# Editing a minibinder against lipoprotein LpqN

The target was lipoprotein LpqN from Actinomycetes.

Target sequence: MAKSVEYPSAKFPGPPRITIEVPDDWETLTVPGVQVAVAEPRVEGQFRANVVVTVQRFGADFTLEAARAGLDQRKAALPELEELGTGEIEVEGTTWIASEYGYTQPGRPTVVQAARYAVMDRGGVATDVLEVVGSCGAESADDQIETVRTIQDSVSVQLD

Starting binder: VDLTDEQFDQFFDMGLRNQAANAYIQGEDGPLGRKEAEKVAEEFRKRPEPVRERRRAEQAAARQ

Modelled complex:
């Protein structure tokens, strides 16, 4: 006897449906390995501000606290890390881990990142983590970080 | 909360994909150039190893 196994289904939930609102002049980019990539128009010689969205499925036992620990360990691996602030924010009833920090690779410009993580239970069978990272060059971050945060605030997620 | 090795690797990989994408975005006409962007991405792929070594040492010490 054979049986049908389906994806998506209750046992194998479909990926989160993600919507993001960006300024009209920002470009969408196809980048392998990520779900969404958007960036400001190119200006020669200038760091290109961007927002990148990734999704990772974990086992059902993965928690918000595990994501926080993972974020801490990833930041600890960054060269010349400068913490700017970490906390939790509520967006339309969803709790996100939010962290802003700078890092500097030797011989390269300092990058400022705003990272957000939503940890989403999928019917008890899996946990999906949505990572939204906005990046700015440190020289322009005062001007660009509010745009990045506004884009991050616009992210909405629909689960099946 | 302590991550399992698998959870650590999965979470780190998610972040590496995001960082590699940022480097890729800069490379075409940005301050890095494509070849340098590829080097930056490769460097990020090596970042987990010192953290993994520290985790293993802590686990070994706990077992005595």
């Amino acid at each position: 006897m054979a049986k049908s196994v389906e994806y998506p289904s209750a046992k194998f939930p479909g990926p989160p449906r993600i919507t993001i609102e960006v300024p009209d002049d920002w470009e969408t980019l196809t980048v392998p390995g990520v779900q969404v990539a958007v960036a400001e128009p190119r200006v020669e010689g200038q760091f290109r501000a961007n927002v990148v969205v990734t999704v990772q499925r974990f086992g059902a036992d993965f928690t918000l606290e595990a994501a926080r620990a993972g974020l801490d360990q990833r930041k600890a691996a960054l060269p010349e890390l400068e913490e700017l602030g970490t906390g939790e924010i509520e967006v339309e009833g969803t709790t996100w881990i939010a962290s802003e920090y700078g890092y500097t690779q030797p011989g390269r410009p300092t990058v400022v990142q705003a990272a957000r993580y939503a940890v989403m239970d999928r019917g008890g069978v899996a946990t999906d983590v949505l990572e939204v990272v906005g990046s700015c060059g440190a020289e322009s971050a005062d001007d660009q970080i509010e745009t990045v945060r506004t884009i991050q605030d616009s992210v909405s997620v629909q689960l099946d | 909360v302590d991550l399992t090795d698998e959870q650590f690797d999965q979470f780190f990989d998610m972040g590496l994909r995001n960082q590699a994408a940022n480097a890729y975005i800069q490379g075409e006409d940005g301050p890095l150039g494509r070849k340098e962007a590829e080097k930056v991405a490769e460097e990020f792929r090596k970042r987990p190893e010192p953290v993994r070594e520290r985790r293993r040492a802590e686990q070994a010490a706990a077992r005595q």

Every structure and every effect on binding described here came from computation, not from experiment.

## Glu36Lys + Glu43Arg

Both glutamates, on the binder's second helix, formed salt bridges with target Arg108, and Glu43 also hydrogen-bonded to target Gln105. Reversing their charges was predicted to be harmful, so the starting design remained the template for further edits. Neither new residue held a steady contact, probably because two attractions to the arginine had become repulsions.

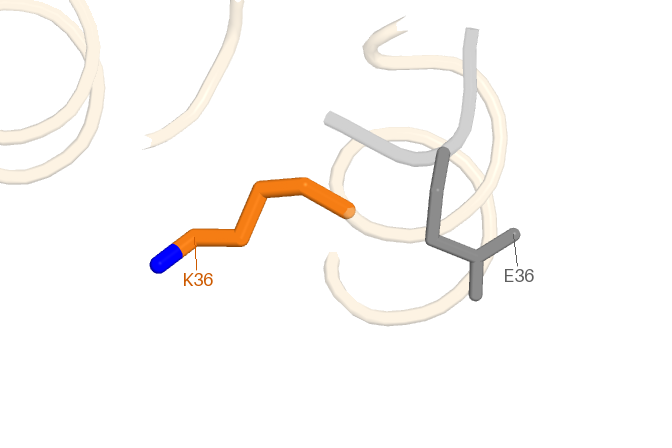
Glu36Lys with the old binder laid onto the new pose; old side chains are gray, new ones orange and target residues blue, though none is near enough to appear here. Only one of the repeated predictions is pictured each time, with dashes for its possible hydrogen bonds; some don't hold up in repeat predictions, and the text doesn't count them.

## Gln10Glu + Arg17Tyr

On the binder's first helix, Gln10 hydrogen-bonded to the target's Arg57 backbone and touched Phe58, while Arg17 bonded to target Gln56 and the Gly33 backbone. The candidate was a poorer predicted binder. It could not be placed reliably on the target, so the loss of those bonds was only a possible cause.

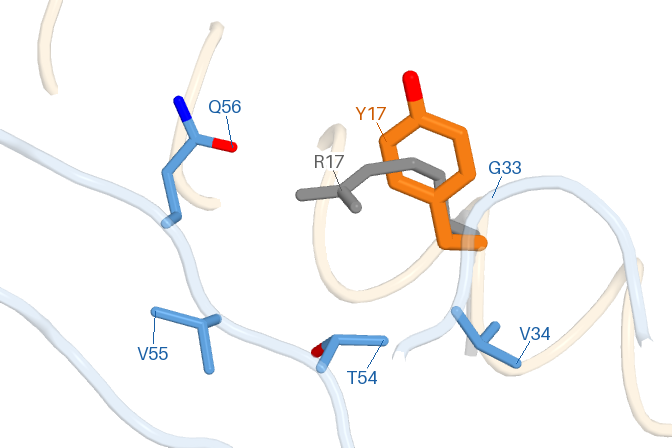
Arg17Tyr with target Gly33, Val34 and Gln56.

## Leu3Trp + Phe11Ser

Binder Leu3 touched target Ala66, and Phe11 filled a largely hydrophobic pocket that included target Phe58, Phe62, Leu71 and Tyr117. These edits were expected to hurt, and no trustworthy pose emerged. Small, polar serine plausibly left the pocket empty, though the bulky tryptophan could have contributed.

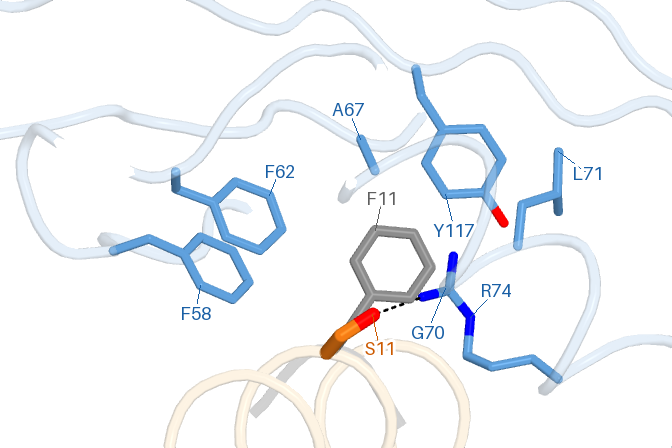
Phe11Ser among target Phe58, Phe62, Leu71 and Tyr117.

## Gln7Leu + Met14Leu

Binder Gln7 rested on target Phe62, and Met14 lay across target strand residues Gln56, Tyr117, Val129 and Glu131. The modelled interface deteriorated, leaving the binder's position uncertain. Branched leucine may have fitted the strands less well than flexible methionine, but there were no dependable contacts to check.

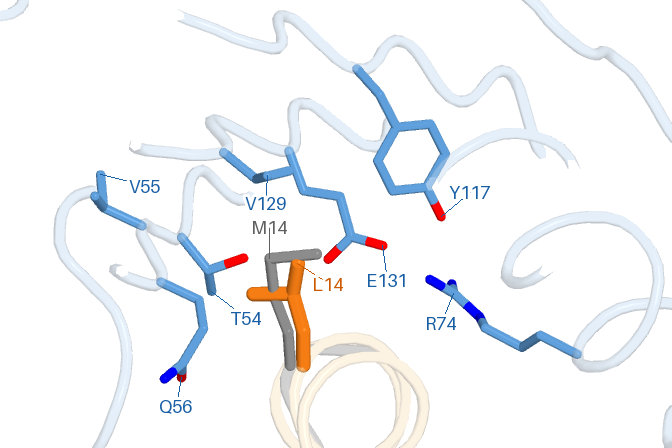
Met14Leu against target Gln56, Tyr117, Val129 and Glu131.

## Arg17Ala + Gln26Arg

Binder Arg17 bonded to target Gly33 and Gln56, while Gln26 lay against target Phe47 and Arg48 and bonded to the latter's backbone. The pair was predicted to be harmful. No convincing arrangement was found, but alanine's inability to form side-chain hydrogen bonds and a new positive charge near target Arg48 were both reasonable suspects.

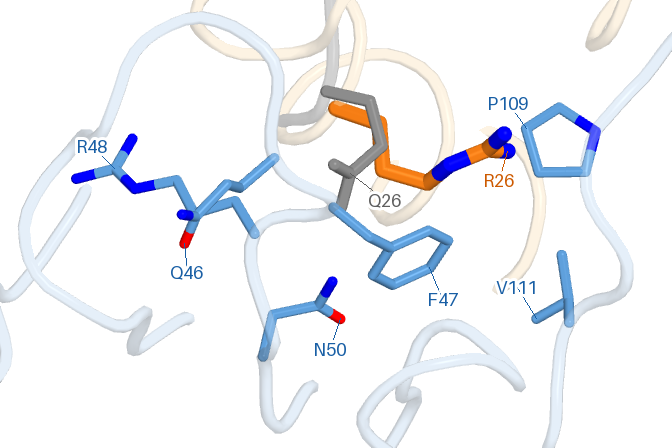
Gln26Arg beside target Phe47, Arg48 and Asn50.

## Phe11Met + Asn22Val

Binder Phe11 occupied the pocket by target Phe58 and Phe62, and Asn22 hydrogen-bonded to target Asn50. The modelled interface improved, and this candidate became the template.

Met11 kept much of the pocket contact, while Val22 settled against target Phe47 and Ser135. The pocket apparently accepted a flexible hydrophobic chain in place of a ring, and nonpolar packing may have suited position 22 better than a hydrogen bond. Neither edit was tested alone.

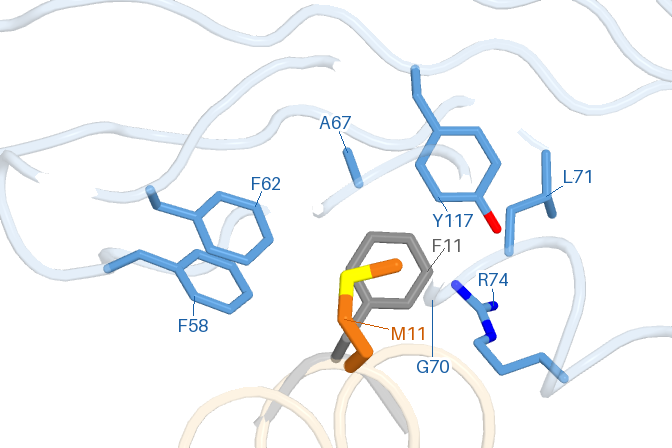
Phe11Met among target Phe58, Phe62, Ala67, Gly70 and Arg74.

## Gly27Lys + Pro31Glu

Gly27, in the loop between the binder's helices, only grazed target Arg42, and Pro31 had no lasting contact in this template. The edits were expected to help and were carried forward.

Lys27 bonded to target Arg42 through its backbone, while Glu31 stayed free of the target. Nearby, binder Tyr24 gained contact with target Pro32, and binder Glu28 with target Arg42. That suggested a better-seated loop rather than a new charge pair.

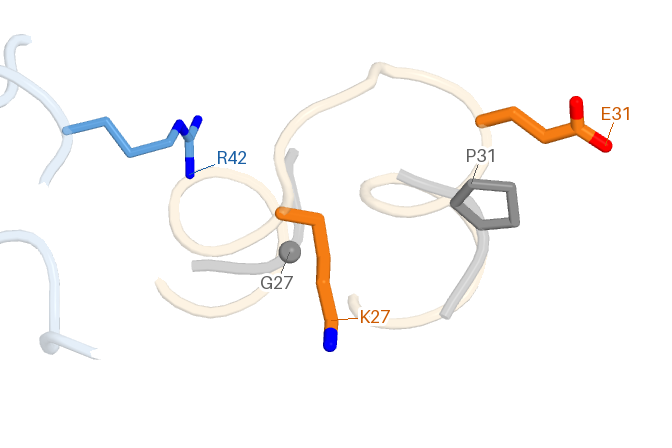
Gly27Lys + Pro31Glu with target Arg42.

## Gln7Asp + Gln26Arg

Binder Gln7 touched target Phe62, and Gln26 engaged target Arg42, Phe47 and Arg48. This was a far poorer predicted binder. Asp7 still reached target Phe62, but Arg26 kept only target Phe47, and binder Gln10 lost its bond to target Arg57. Both candidates carrying Arg26 had fared worse, pointing to a mismatch with the target's nearby arginines without isolating it.

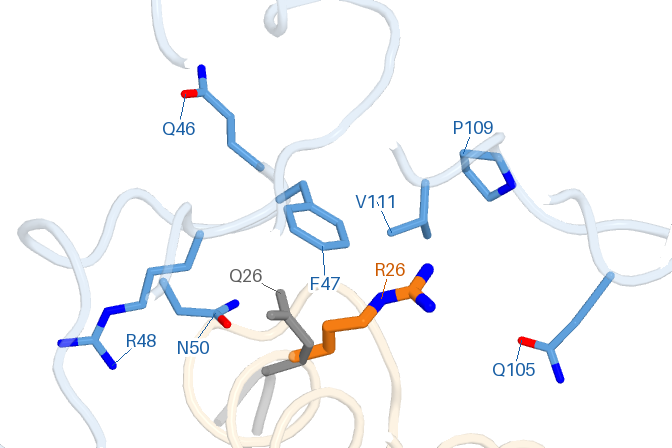
Gln26Arg near target Gln46, Phe47 and Arg48.

## Phe12Trp + Glu43Leu

Binder Phe12 lay along target helix residues Gln73, Arg74 and Ala77, while Glu43 paired with target Arg108. The modelled interface deteriorated. Despite its larger ring, Trp12 lost target Gln73, and Leu43 merely brushed target Gln105. The likely cost was a salt bridge surrendered for little extra packing.

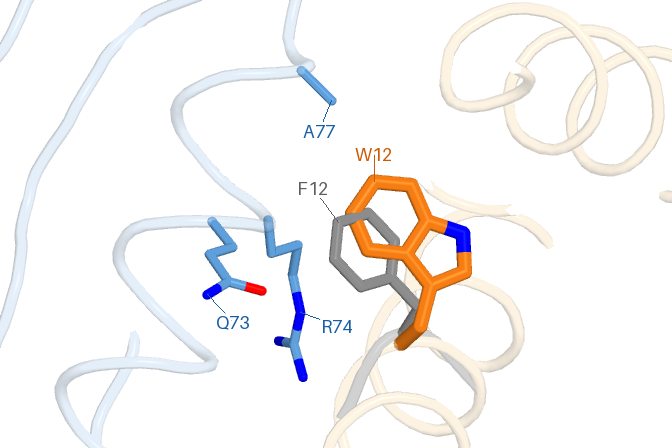
Phe12Trp against target Gln73, Arg74 and Ala77.

## Gln7Ile + Val51Ala

Binder Gln7 sat on target Phe62, and Val51 on target Gln73. Replacing both was expected to hurt. Ile7 kept its partner, but Ala51 scarcely reached the target helix, and binder Phe12 lost contacts there too. Looser helix packing may have been responsible, along with the loss of binder Gln10's bond to target Arg57.

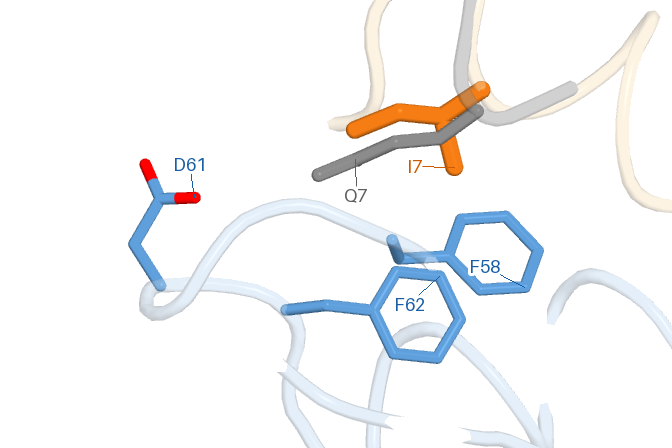
Gln7Ile beside target Phe58, Asp61 and Phe62.

## Leu3Lys + Lys27Val

Binder Leu3 touched target Ala66, and the Lys27 backbone bonded to target Arg42. The result was a poorer predicted binder. Lys3 formed a salt bridge with target Asp61, but binder Val1 left the target helix, Gln10 lost its hydrogen bond, and Val27 only skimmed target Arg42. The new charge pair seemingly did not repay those losses.

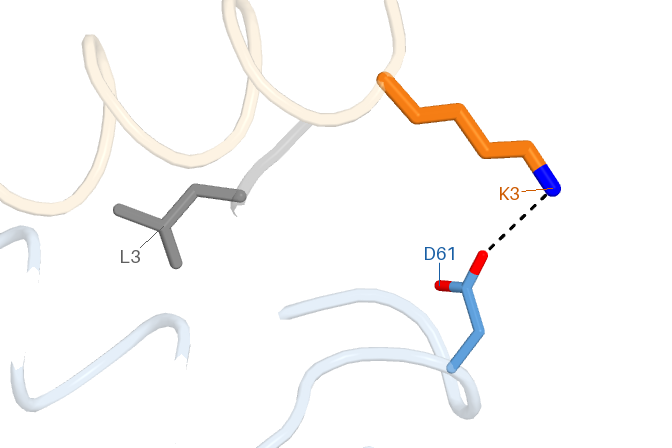
Leu3Lys near target Asp61, with the old binder laid onto the new pose.

## Met11Ser + Gln19Met + Glu36Asp + Arg47Glu

Binder Met11 filled the hydrophobic pocket, while Gln19, Glu36 and Arg47 met target Tyr103, Arg108 and Ala77, respectively. Together the edits were predicted to be harmful.

Ser11 kept only a backbone bond to target Arg74. Met19 traded a hydrogen bond for packing, and Glu47 hardly reached the target. Asp36 retained its salt bridge, but binder Glu43 lost its own. The emptied pocket was a likely contributor, consistent with the earlier serine.

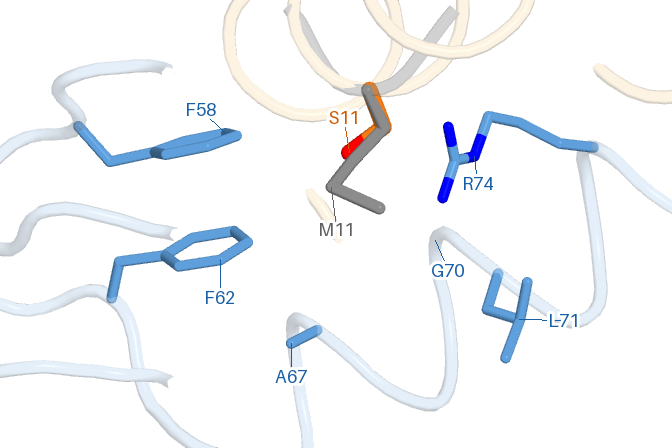
Met11Ser among target Phe58, Phe62, Leu71 and Arg74.

## Asn18Thr + Arg55Met

Binder Asn18 hydrogen-bonded to target Gln113 and touched Val133, while Arg55 made only glancing contact with target Gln73. This candidate was a better predicted binder and took over as the template.

Thr18 bonded to target Glu131 while staying against Val133, and Met55 leaned on target Gln73. Binder Gln19 picked up the bond to target Gln113. Threonine's hydroxyl and methyl groups plausibly suited this mixed polar and nonpolar patch, although the methionine could equally have supplied the gain.

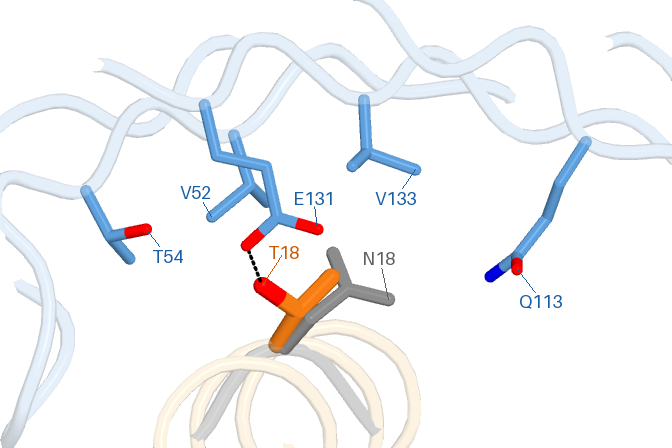
Asn18Thr with target Gln113, Glu131 and Val133.

## Val22Ile + Glu28Met + Lys39Glu + Val51His

Binder Val22 touched target Phe47 and Ser135, Glu28 touched target Arg42, and Lys39 sat near the like-charged target Arg108. Binder Val51 met target Gln73, Ala76 and Ala77. The modelled interface deteriorated sharply.

Ile22 lost target Ser135, Met28 moved to target Leu29, and His51 exchanged target Gln73 for a bond to the Ala76 backbone. Glu39 formed no salt bridge, and binder Glu43 lost its polar contacts. Larger side chains at the valine sites may have shifted the helices, but no single edit could be blamed.

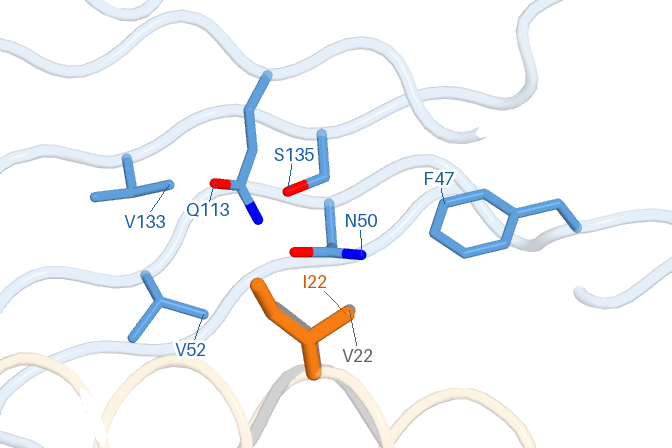
Val22Ile near target Phe47, Asn50 and Ser135.

## Gln19Tyr + Glu28Lys

Binder Gln19 hydrogen-bonded to target Tyr103 and Gln113, and Glu28 rested on target Arg42. The pair was predicted to be harmless but brought no clear gain, so the template stayed. Tyr19 lay against target Leu78, perhaps offsetting the lost bonds, while Lys28 only brushed target Arg42 and Glu44.

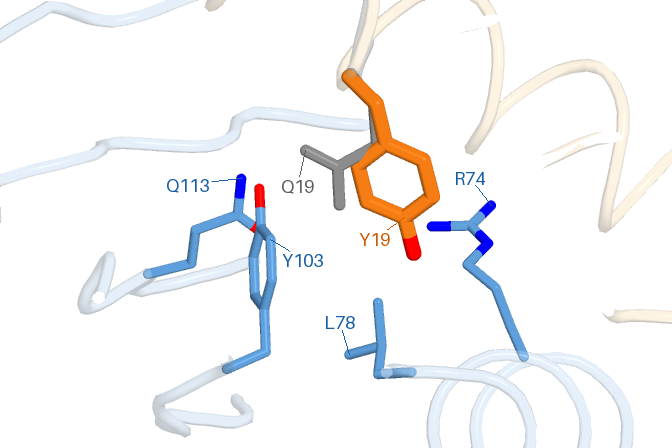
Gln19Tyr with target Arg74, Leu78, Tyr103 and Gln113.

## Leu3Tyr + Glu43Asp

Binder Leu3 covered target Ala66 and Ala69, while Glu43 linked target Gln105 and Arg108. These edits were expected to hurt substantially. Tyr3 kept only target Ala66, and Asp43 had no stable partner. Aspartate has glutamate's charge but is one carbon shorter, so reach probably mattered at position 43, even if the tyrosine shared the blame.

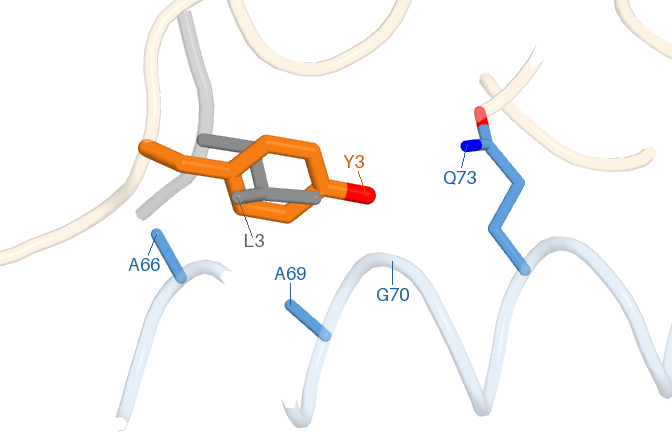
Leu3Tyr along target Ala66, Ala69, Gly70 and Gln73.

## Gly30Pro + Gly33Ala + Pro48Lys + Ala62Arg

All four positions lay in the binder's second helix without steady target contact. The edits were predicted to be helpful and entered the template.

The new residues made no steady contact either, and mixed changes elsewhere did not clearly explain the gain. A more stable helix was one possibility: proline is well tolerated at a helix's start but disrupts its middle, and alanine favors helix more than glycine does.

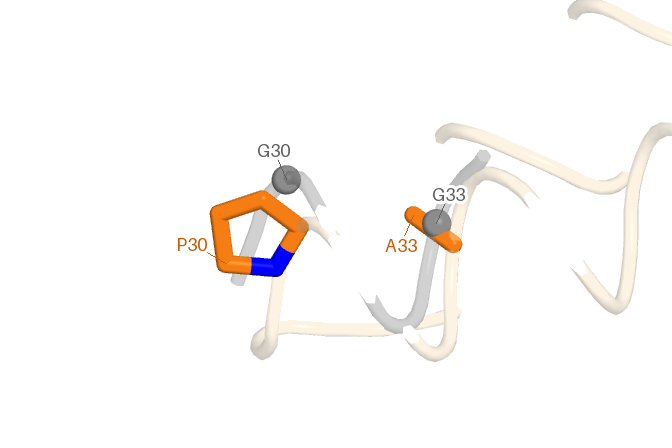
Gly30Pro + Gly33Ala, with no target residue close enough to draw.

## Met14Arg + Gln26Tyr

Binder Met14 spanned target Thr54, Val55, Gln56, Val129 and Glu131, while Gln26 engaged target Arg42, Phe47 and Arg48. The candidate was a poorer predicted binder. Arg14 added bonds to target Thr54 and the Val129 backbone, but Tyr26 lost target Arg48. That loss, or the cost of partly burying a charge, may have outweighed the additions.

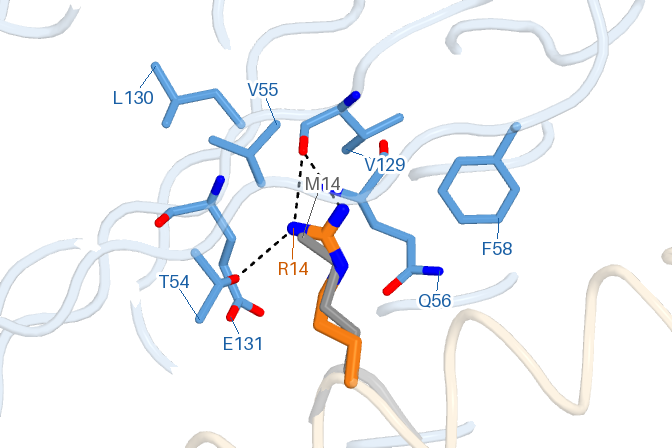
Met14Arg across target Thr54, Gln56, Val129 and Glu131.

## Gln7Arg + Phe8Met

Binder Gln7 touched target Phe62, and Phe8 touched target Gln73. The modelled interface deteriorated. Arg7 gained a salt bridge to target Asp61 and Met8 added target Ala69, but binder Val1 lost target Ala66 and binder Gln10 lost its bond to target Arg57. As with Lys3, pairing with that aspartate may have pulled the binder's N-terminal end out of position.

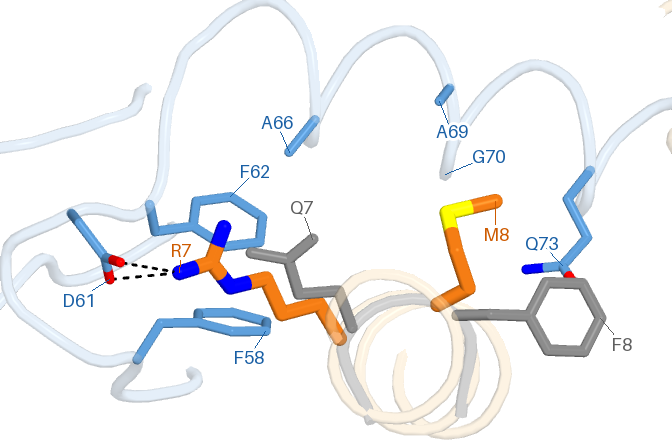
Gln7Arg + Phe8Met with target Asp61, Phe62, Ala69 and Gln73.

## The best design and what LpqN wants

The best design combined Phe11Met + Asn18Thr + Asn22Val + Gly27Lys + Gly30Pro + Pro31Glu + Gly33Ala + Pro48Lys + Arg55Met + Ala62Arg. It was a far better predicted binder than the start, with a confidently modelled interface.

Final binder: VDLTDEQFDQMFDMGLRTQAAVAYIQKEDPELARKEAEKVAEEFRKRKEPVRERMRAEQAARRQ

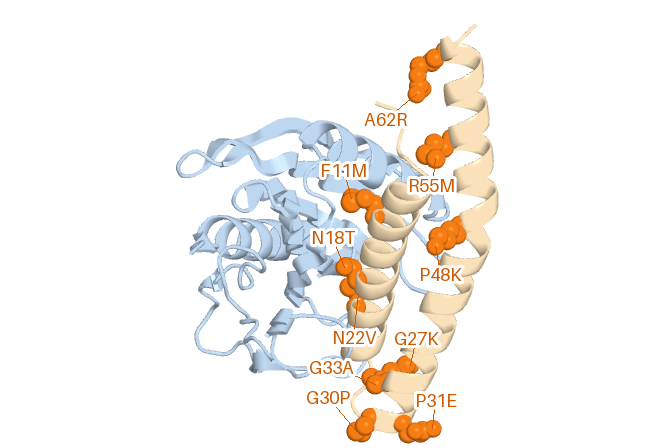
The final complex, with the target pale blue, the binder pale orange and side chains that differ from the start as orange spheres.

Because edits always came in groups, preferences at single positions remained inferences. On the binder's first helix, the predictions favored methionine at 11 for the pocket by target Phe58 and Phe62, methionine at 14 across the strands, and compact threonine and valine at 18 and 22. Glutamines at 10 and 26 anchored this stretch to the target's backbone, while position 19 appeared to accept either glutamine or tyrosine.

On the second helix, they favored glutamates at 36 and 43 facing target Arg108, nonpolar side chains at 51 and 55 against target Gln73, and helix-supporting residues away from the interface. They disfavored candidates with serine at 11, arginine or tyrosine at 26, or a shortened, neutral or positive side chain at 43, as well as those that gained a salt bridge to target Asp61 while losing binder Gln10's hydrogen bond.